Client: The target is a NUDIX hydrolase from an archaeon, possibly one domain of it, and the binder is a 77-residue minibinder.
Target sequence: METTRHFTATVYIVESGAVALHHHDRLGIQVPPGGHVDRDELPHEAGLREVDEETGLDATLLDDTEPVDAPAGRVLPQPRHQMLYDIDVHGDGKVSHQHIDHVYYARVGTREIDPAGDDEADPSAWAWYDRSELRDSELDPDTVQLALEAINAAEPATGGYSGASGSDSPSSD
Starting binder: RPVEEMTVREAVMEAFEAAKEEGREAGEKILRDFLRFQGLESNIEDFLGRLKAAAESNSRKAALSALYHLAHIVKFQ

A model of the two together, with the target as the first chain:
């Protein structure tokens, strides 16, 4: 049996220590922005397009991909995860269709949801979840893990080294 | 109630509760009908196996796991 595959993209958007998820009325669960990668589209572009369509927010990818000097090309933003999902699973255990999901984390500057696309979920279907709300939830376990990772990635770099600076503060000691 | 009116959550969790309370056949009918409505005939036997295992062990966690897998499939069809 041949296994076919499609690419999808998912983006966890973060503002001030919280991730936006929306109640998907057909599914009955909370989900992040995301969807199929179009034929003439790069995976990170699909993710950002879905954020704009579904939320109206301008998202900046959290991108720590190492640069590569390539005269004939360029490095693409590296997904934080590539997830393989079994879509068509037959009774004998054979899998005939899968999705390769590209997971990105991004920052946004506001929590005001105003979808740019047509026929998108109402803004009232969206909620912002902080760490404690995620940990105390019955959300999908991978949604919880990835949302928490996105919150961590959006924080300023750890390593609170203040520097052994030569600029002395006057001190009585 | 018609499966066309159910969310994925409702279809899976109502099938789980029916399988526990009314017997395996009642839960299987709900889930099979829902999967056919969604155009997911190839997935029927896999999800019926998941439903059976969850109901026999009385495991809400196993039912939720099946829910999230099916929700992913339906979302990204």
């Amino acid at each position: 049996m041949e296994t076919t595959r499609h690419f999808t993209a998912t983006v966890y958007i973060v503002e001030s220590g919280a991730v936006a998820l929306h109640h998907h009325d057909r599914l009955g669960i909370q989900v992040p922005p995301g969807g199929h990668v179009d034929r003439d589209e790069l995976p990170h572009e699909a993710g950002l397009r879905e954020v704009d369509e579904e939320t109206g927010l301008d998202a900046t990818l959290l991108d720590d991909t190492e640069p590569v000097d390539a005269p004939a090309g360029r490095v693409l933003p590296q997904p934080r995860h590539q997830m393989l999902y079994d879509i068509d699973v037959h009774g004998d255990g054979k899998v005939s269709h899968q999705h390769i999901d590209h997971v990105y984390y991004a920052r946004v500057g506001t929590r005001e949801i105003d979808p740019a696309g047509d026929d998108e979920a109402d803004p009232s279907a969206w909620a912002w979840y902080d760490r404690s709300e995620l940990r105390d939830s019955e959300l999908d376990p991978d949604t919880v893990q990835l949302a928490l990772e996105a919150i961590n990635a959006a924080e300023p770099a750890t390593g609170g080294y203040s520097g052994a600076s030569g600029s002395d503060s006057p001190s009585s000691d | 109630r018609p499966v066309e009116e159910m969310t994925v959550r409702e279809a899976v969790m109502e099938a789980f509760e029916a399988a526990k309370e009314e017997g395996r056949e009642a839960g299987e009918k709900i889930l099979r009908d829902f999967l056919r409505f969604q155009g997911l005939e190839s997935n029927i036997e896999d999800f019926l196996g998941r439903l059976k295992a969850a109901a026999e062990s009385n495991s809400r966690k196993a039912a939720l796991s099946a829910l999230y897998h099916l929700a992913h499939i339906v979302k990204f069809q």
How does the starting design sit?

Consultant: Binder helix 4 carries most of the modelled interface. Its Leu67, Tyr68, Ala71, Ile73 and Val74 lie against target Leu27, Ile29, Ile87 and the 139–141 stretch, while Arg60 forms a salt bridge with target Glu138. Binder Thr7, Val8 and Arg9 line target Arg26 to Gly28, and helix 3 reaches target Ile87, Val89 and His90. Structures and outcomes alike are computed, not measured.

Client: Step one pairs I73V with F76H, both in helix 4. Ile73 packs against target Ile87; Phe76 covers target Thr8, Gly35 and His99, and its backbone hydrogen-bonds to His36. I'm tempted to drop the pair from the panel. Would that mean missing a better binder?

Consultant: No, drop it; predicted binding falls far below the starting design, which stays the current lead. The model finds no reliable placement, so there are no new contacts to read. One possible reason is that histidine is more polar than the phenylalanine it replaces, but the two substitutions can't be separated.

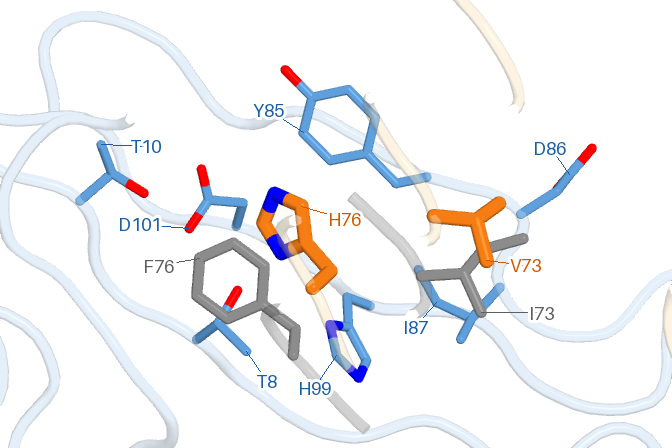
Close-up of I73V and F76H near target Ile87 and His99, with the old side chains gray, the new ones orange and the target's residues blue. In every panel, a dashed line is a polar contact in that particular model; the text goes by what most predictions agree on, which may be fewer bonds.

Client: Step two puts R60Y, H72N and I73D on the same lead. Arg60 holds the salt bridge with target Glu138, His72 packs on target Tyr85, and Ile73 sits on Ile87. How would this fare relative to the current lead?

Consultant: Likely far worse, by prediction, so the lead is unchanged. Again no dependable pose emerges. Neutral tyrosine can't replace arginine's salt bridge, which may contribute, though the trio hides each share.

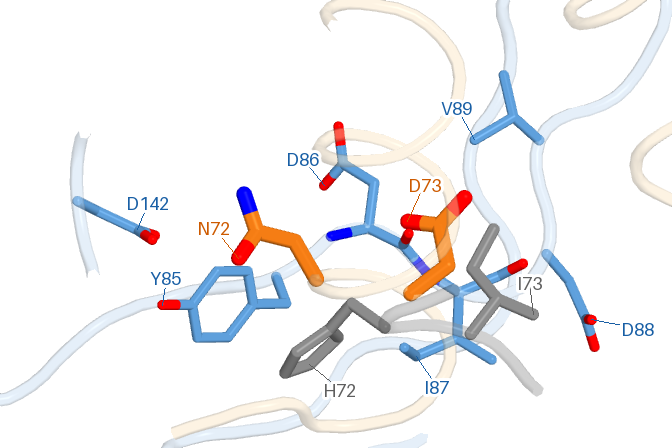
H72N and I73D laid onto the earlier design's pose, near target Tyr85, Ile87 and Asp142.

Client: Step three is R9K with I73F. Arg9, in helix 1, pairs backbone to backbone with target Leu27, and its side chain hydrogen-bonds to the backbone of Gly28. Ile73 still faces Ile87. What's the binding verdict?

Consultant: Unfavorable: much weaker predicted binding, and the lead stays. The binder has no settled position. Lysine keeps the charge, so charge loss isn't the explanation; phenylalanine's extra bulk at 73 may be a problem, but that is unproven.

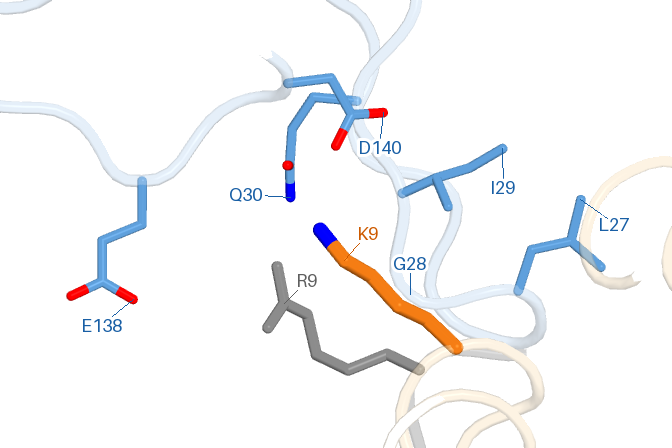
Close-up of R9K near target Leu27, Gly28 and Glu138.

Client: Step four combines T7N, V74L and K75I. Thr7, in a loop, packs on target Arg26, Leu27 and Gly28. Val74 touches Leu27 and bonds through its backbone to Arg26. Lys75 packs on Leu27 and Val31, and its side chain bonds to the backbone of Pro32. Should I drop this one?

Consultant: Yes, drop it; binding is predicted to decline sharply, and the lead holds. Here there is a pose, but a shifted one. Asn7 keeps Thr7's contacts, Leu74 loses the backbone bond, and Ile75 touches only Leu27. New salt bridges, from binder Arg9 to target Asp140 and Arg50 to Asp88, don't rescue the ranking. Isoleucine has no polar group to replace lysine's bond to Pro32, a plausible part of the loss.

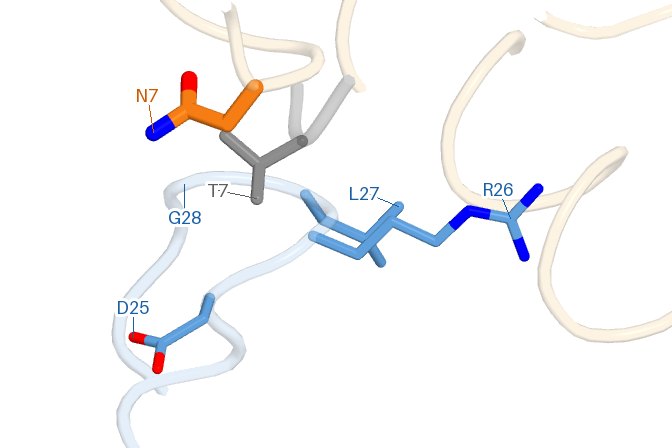
Close-up of T7N near target Asp25, Arg26, Leu27 and Gly28.

Client: Step five is M6R, L67F and Y68L. Met6 only grazes target Arg26, and Leu67 packs on Ile29. Tyr68 lies on Ile29, Leu139, Asp140 and Pro141, with its side chain bonded to the backbone of Glu138. Were the binder to carry all three, how would it compare?

Consultant: Likely far worse than the lead, which carries on unchanged. No trustworthy pose comes out. Leucine at 68 gives up an aromatic ring in a well-used spot, which may matter, but no single change can be blamed.

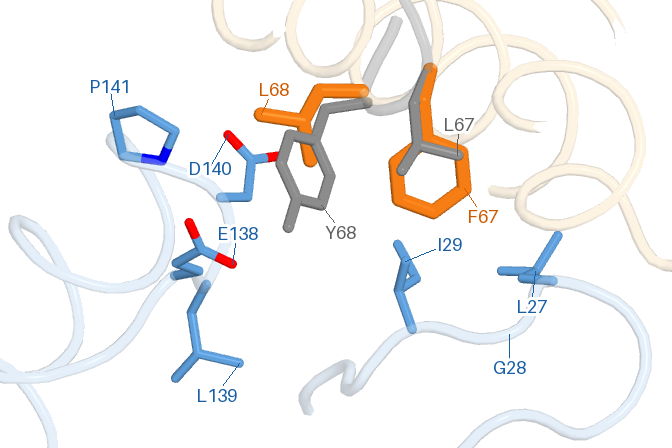
L67F and Y68L laid onto the earlier design's pose, near target Ile29, Leu139 and Pro141.

Client: Step six is H72R alone. His72 packs on target Tyr85. What's the verdict?

Consultant: Unfavorable: predicted binding is far weaker, and the starting design remains the lead. With no confident placement for Arg72, the contacts can't say why.

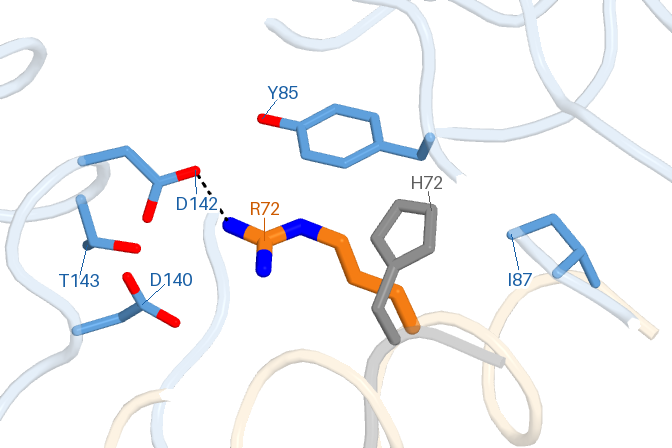
Close-up of H72R near target Tyr85, Ile87 and Asp142.

Client: Step seven is F76V alone, at the position that covers Thr8, Gly35 and His99 and bonds to His36. Would dropping it mean missing a better binder?

Consultant: Yes, keep it; it is predicted to bind better, and it becomes the current lead. Val76 touches only target His99, but the whole pose shifts. Binder Arg9 gains a salt bridge with target Glu138 and Lys75 one with Asp140, while some backbone bonds to Arg26 and Leu27 disappear. The smaller side chain may permit this resettling, with opposite charges repaying the lost packing.

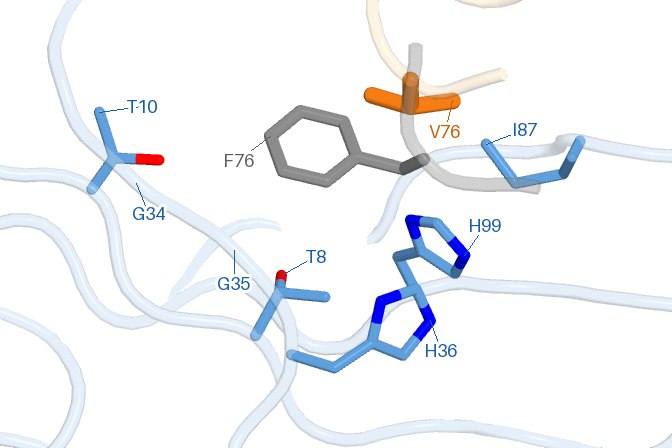
Close-up of F76V near target Thr8, Gly35, His36 and His99.

Client: Step eight adds L64K and H72R to that new lead. Leu64 has no steady target contact, and His72 packs on Tyr85. How would the pair fare?

Consultant: Likely far worse than the Val76 lead, which stays. The predicted pose is unreliable, and the old contacts don't explain the size of the drop or divide the blame.

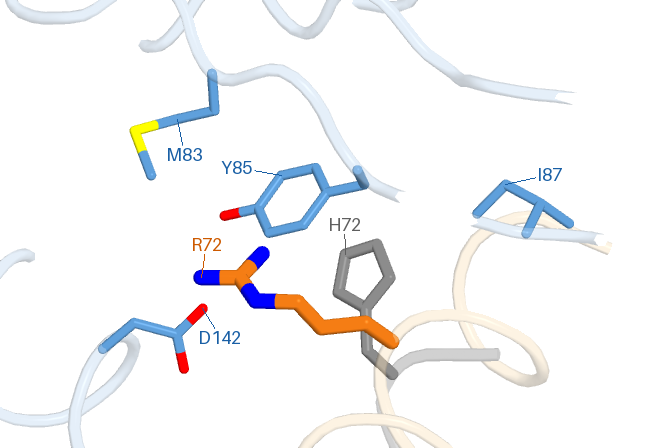
H72R laid onto the earlier design's pose, near target Met83, Tyr85 and Asp142.

Client: Step nine is F34L, in helix 2, where Phe34 only brushes target Leu27. What's the verdict?

Consultant: Unfavorable: much weaker predicted binding, so the lead is kept. No firm pose is found. So slight a contact doesn't account for the loss; the ring may matter within the binder itself, but that is a guess.

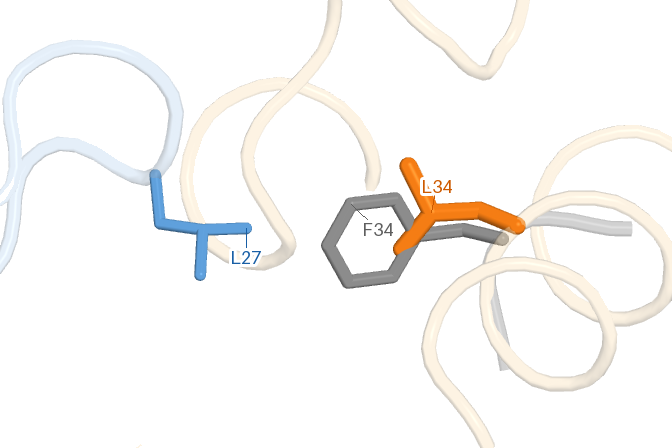
F34L laid onto the earlier design's pose, near target Leu27.

Client: Step ten is K75R. In the current lead, Lys75 packs on target Ile29 and Val31, forms the salt bridge with Asp140 and hydrogen-bonds to Thr143. Should I drop it?

Consultant: Yes, drop it; binding is predicted to fall steeply, and the lead is unchanged. The model can't place the complex with confidence. Arginine keeps the positive charge, so the contacts leave this result unexplained.

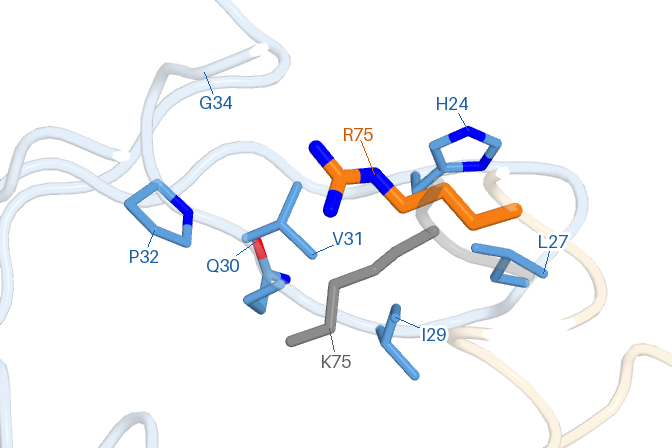
Close-up of K75R near target Leu27, Val31 and Pro32.

Client: Step eleven joins H72R to K75R on the same lead, with His72 on Tyr85 and Lys75 as just described. Better or worse?

Consultant: Likely far worse than the lead, which stands. There is again no convincing pose, and no contact-based reason to offer.

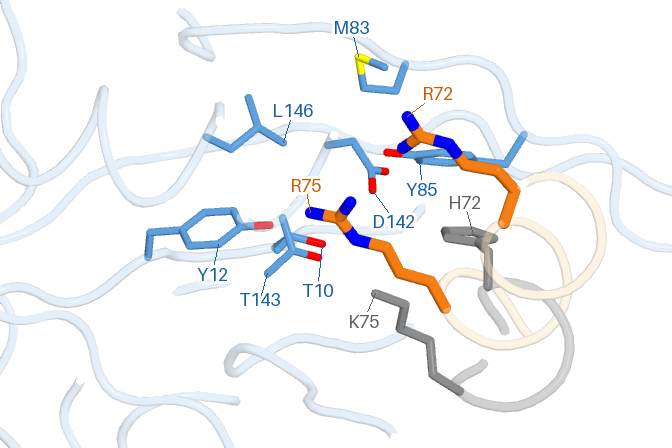
H72R and K75R laid onto the earlier design's pose, near target Tyr85, Asp142 and Thr143.

Client: Step twelve is H72R by itself, now on the Val76 lead, where His72 still packs on Tyr85. The verdict?

Consultant: Unfavorable: far weaker by prediction, with the lead kept. No secure pose appears, so F76V alone doesn't make Arg72 acceptable. The cause stays open.

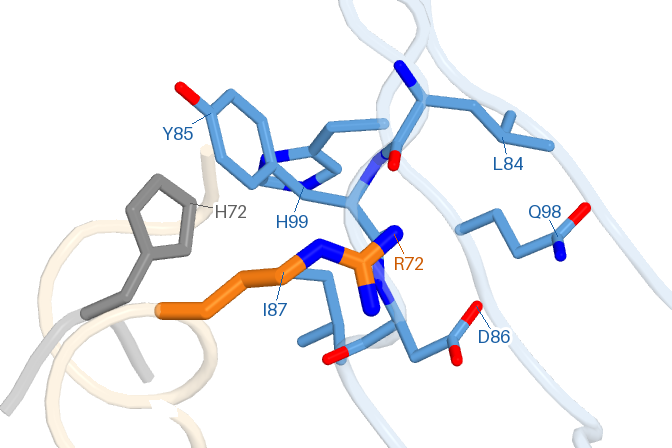
H72R laid onto the earlier design's pose, near target Tyr85, Ile87 and His99.

Client: Step thirteen is T7N alone. In this lead Thr7 packs on target Leu27 and Gly28. Would I lose anything by dropping it?

Consultant: No, drop it; predicted binding is far worse, and the lead remains. The pose is not dependable. Both residues are small and polar, so simple chemistry doesn't explain the gap.

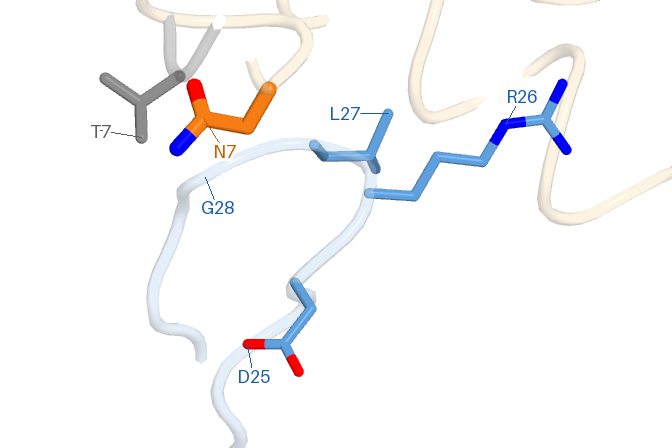
Close-up of T7N near target Asp25, Arg26, Leu27 and Gly28.

Client: Step fourteen pairs D46Y, in helix 3, with Y68F. Asp46 packs on target Val89; Tyr68 now packs on Asp140 and Pro141. How would the pair compare with the lead?

Consultant: Likely better, so the design with Val76, Tyr46 and Phe68 becomes the current lead. Tyr46 still packs on Val89, and Phe68 also reaches Ile29 and Leu139. Backbone pairing from binder Val8 and Arg9 to target Arg26 and Leu27 returns, while Lys75 loses its salt bridge with Asp140. Less polar side chains probably suit these greasy neighbors, though the credit can't be split.

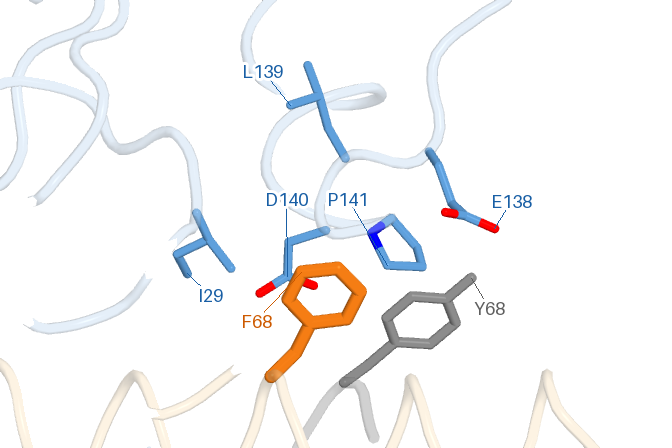
Close-up of Y68F near target Ile29, Leu139, Asp140 and Pro141.

Client: Step fifteen puts T7N, H72R and K75R together on this lead. Thr7 packs on Arg26, Leu27 and Gly28, His72 on Tyr85, and Lys75 on Leu27 and Val31. What's the verdict?

Consultant: Favorable: stronger predicted binding, and a new lead. Asn7's side chain bonds to the backbone of target Asp25. Arg72 packs on Tyr85 and Ile87 and forms a salt bridge with Asp142; Arg75 keeps its packing and bonds to the backbone of Pro32. Binder Phe47 gains Val89, though Val8 loses a backbone bond to Leu27. Opposite charges at Arg72 and Asp142 likely help, but the trio's shares are unknown.

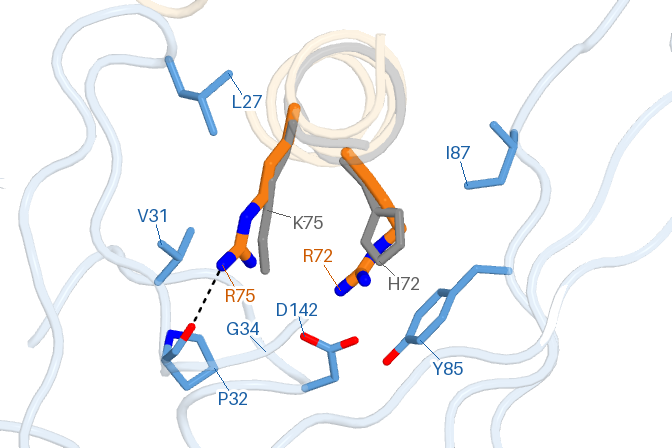
Close-up of H72R and K75R near target Leu27, Pro32, Tyr85 and Asp142.

Client: Which design finishes best?

Consultant: This last one, predicted to bind far better than the start. It carries T7N, D46Y, Y68F, H72R, K75R and F76V.
Final binder: RPVEEMNVREAVMEAFEAAKEEGREAGEKILRDFLRFQGLESNIEYFLGRLKAAAESNSRKAALSALFHLARIVRVQ

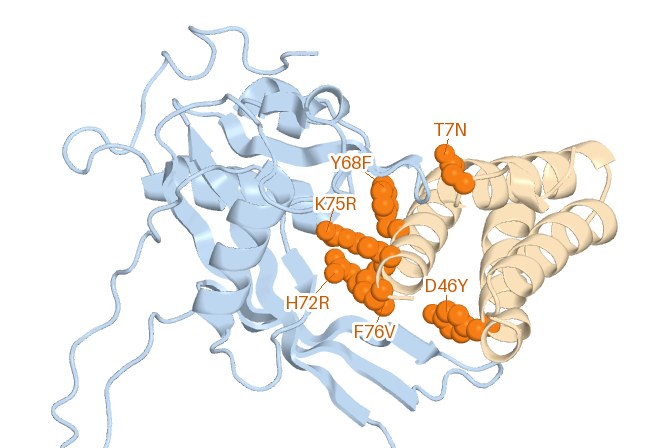
The whole final complex, with the target pale blue, the binder pale orange and the side chains that differ from the start as orange spheres.

Client: So what does this target want from a binder?

Consultant: The predictions favor a helix 4 that is greasy where it meets Leu27, Ile29 and Ile87, and positively charged where it meets Glu138 and Asp142. Position 76 favors compact, greasy valine over phenylalanine; histidine fails there, but only alongside I73V. Position 68 seems to want an aromatic ring: phenylalanine succeeds with Tyr46, while leucine fails in a trio. Ile73 looks worth keeping, since valine, aspartate and phenylalanine all fail there, though never tested alone. Arg60 is also best kept for its salt bridge, on similarly mixed evidence.

Along target Asp25 to Gly28, the binder needs backbone pairing from Val8 and Arg9, with a small polar residue at 7. In helix 3, Tyr46 suits Val89. Phe34 should stay, even though it hardly meets the target.

Context is the main caution. Asn7, Arg72 and Arg75 each fail alone on earlier leads, yet succeed together once Tyr46 and Phe68 are present. Which of those companions matters is unresolved, so a substitution that fails on one background deserves another look when the background changes.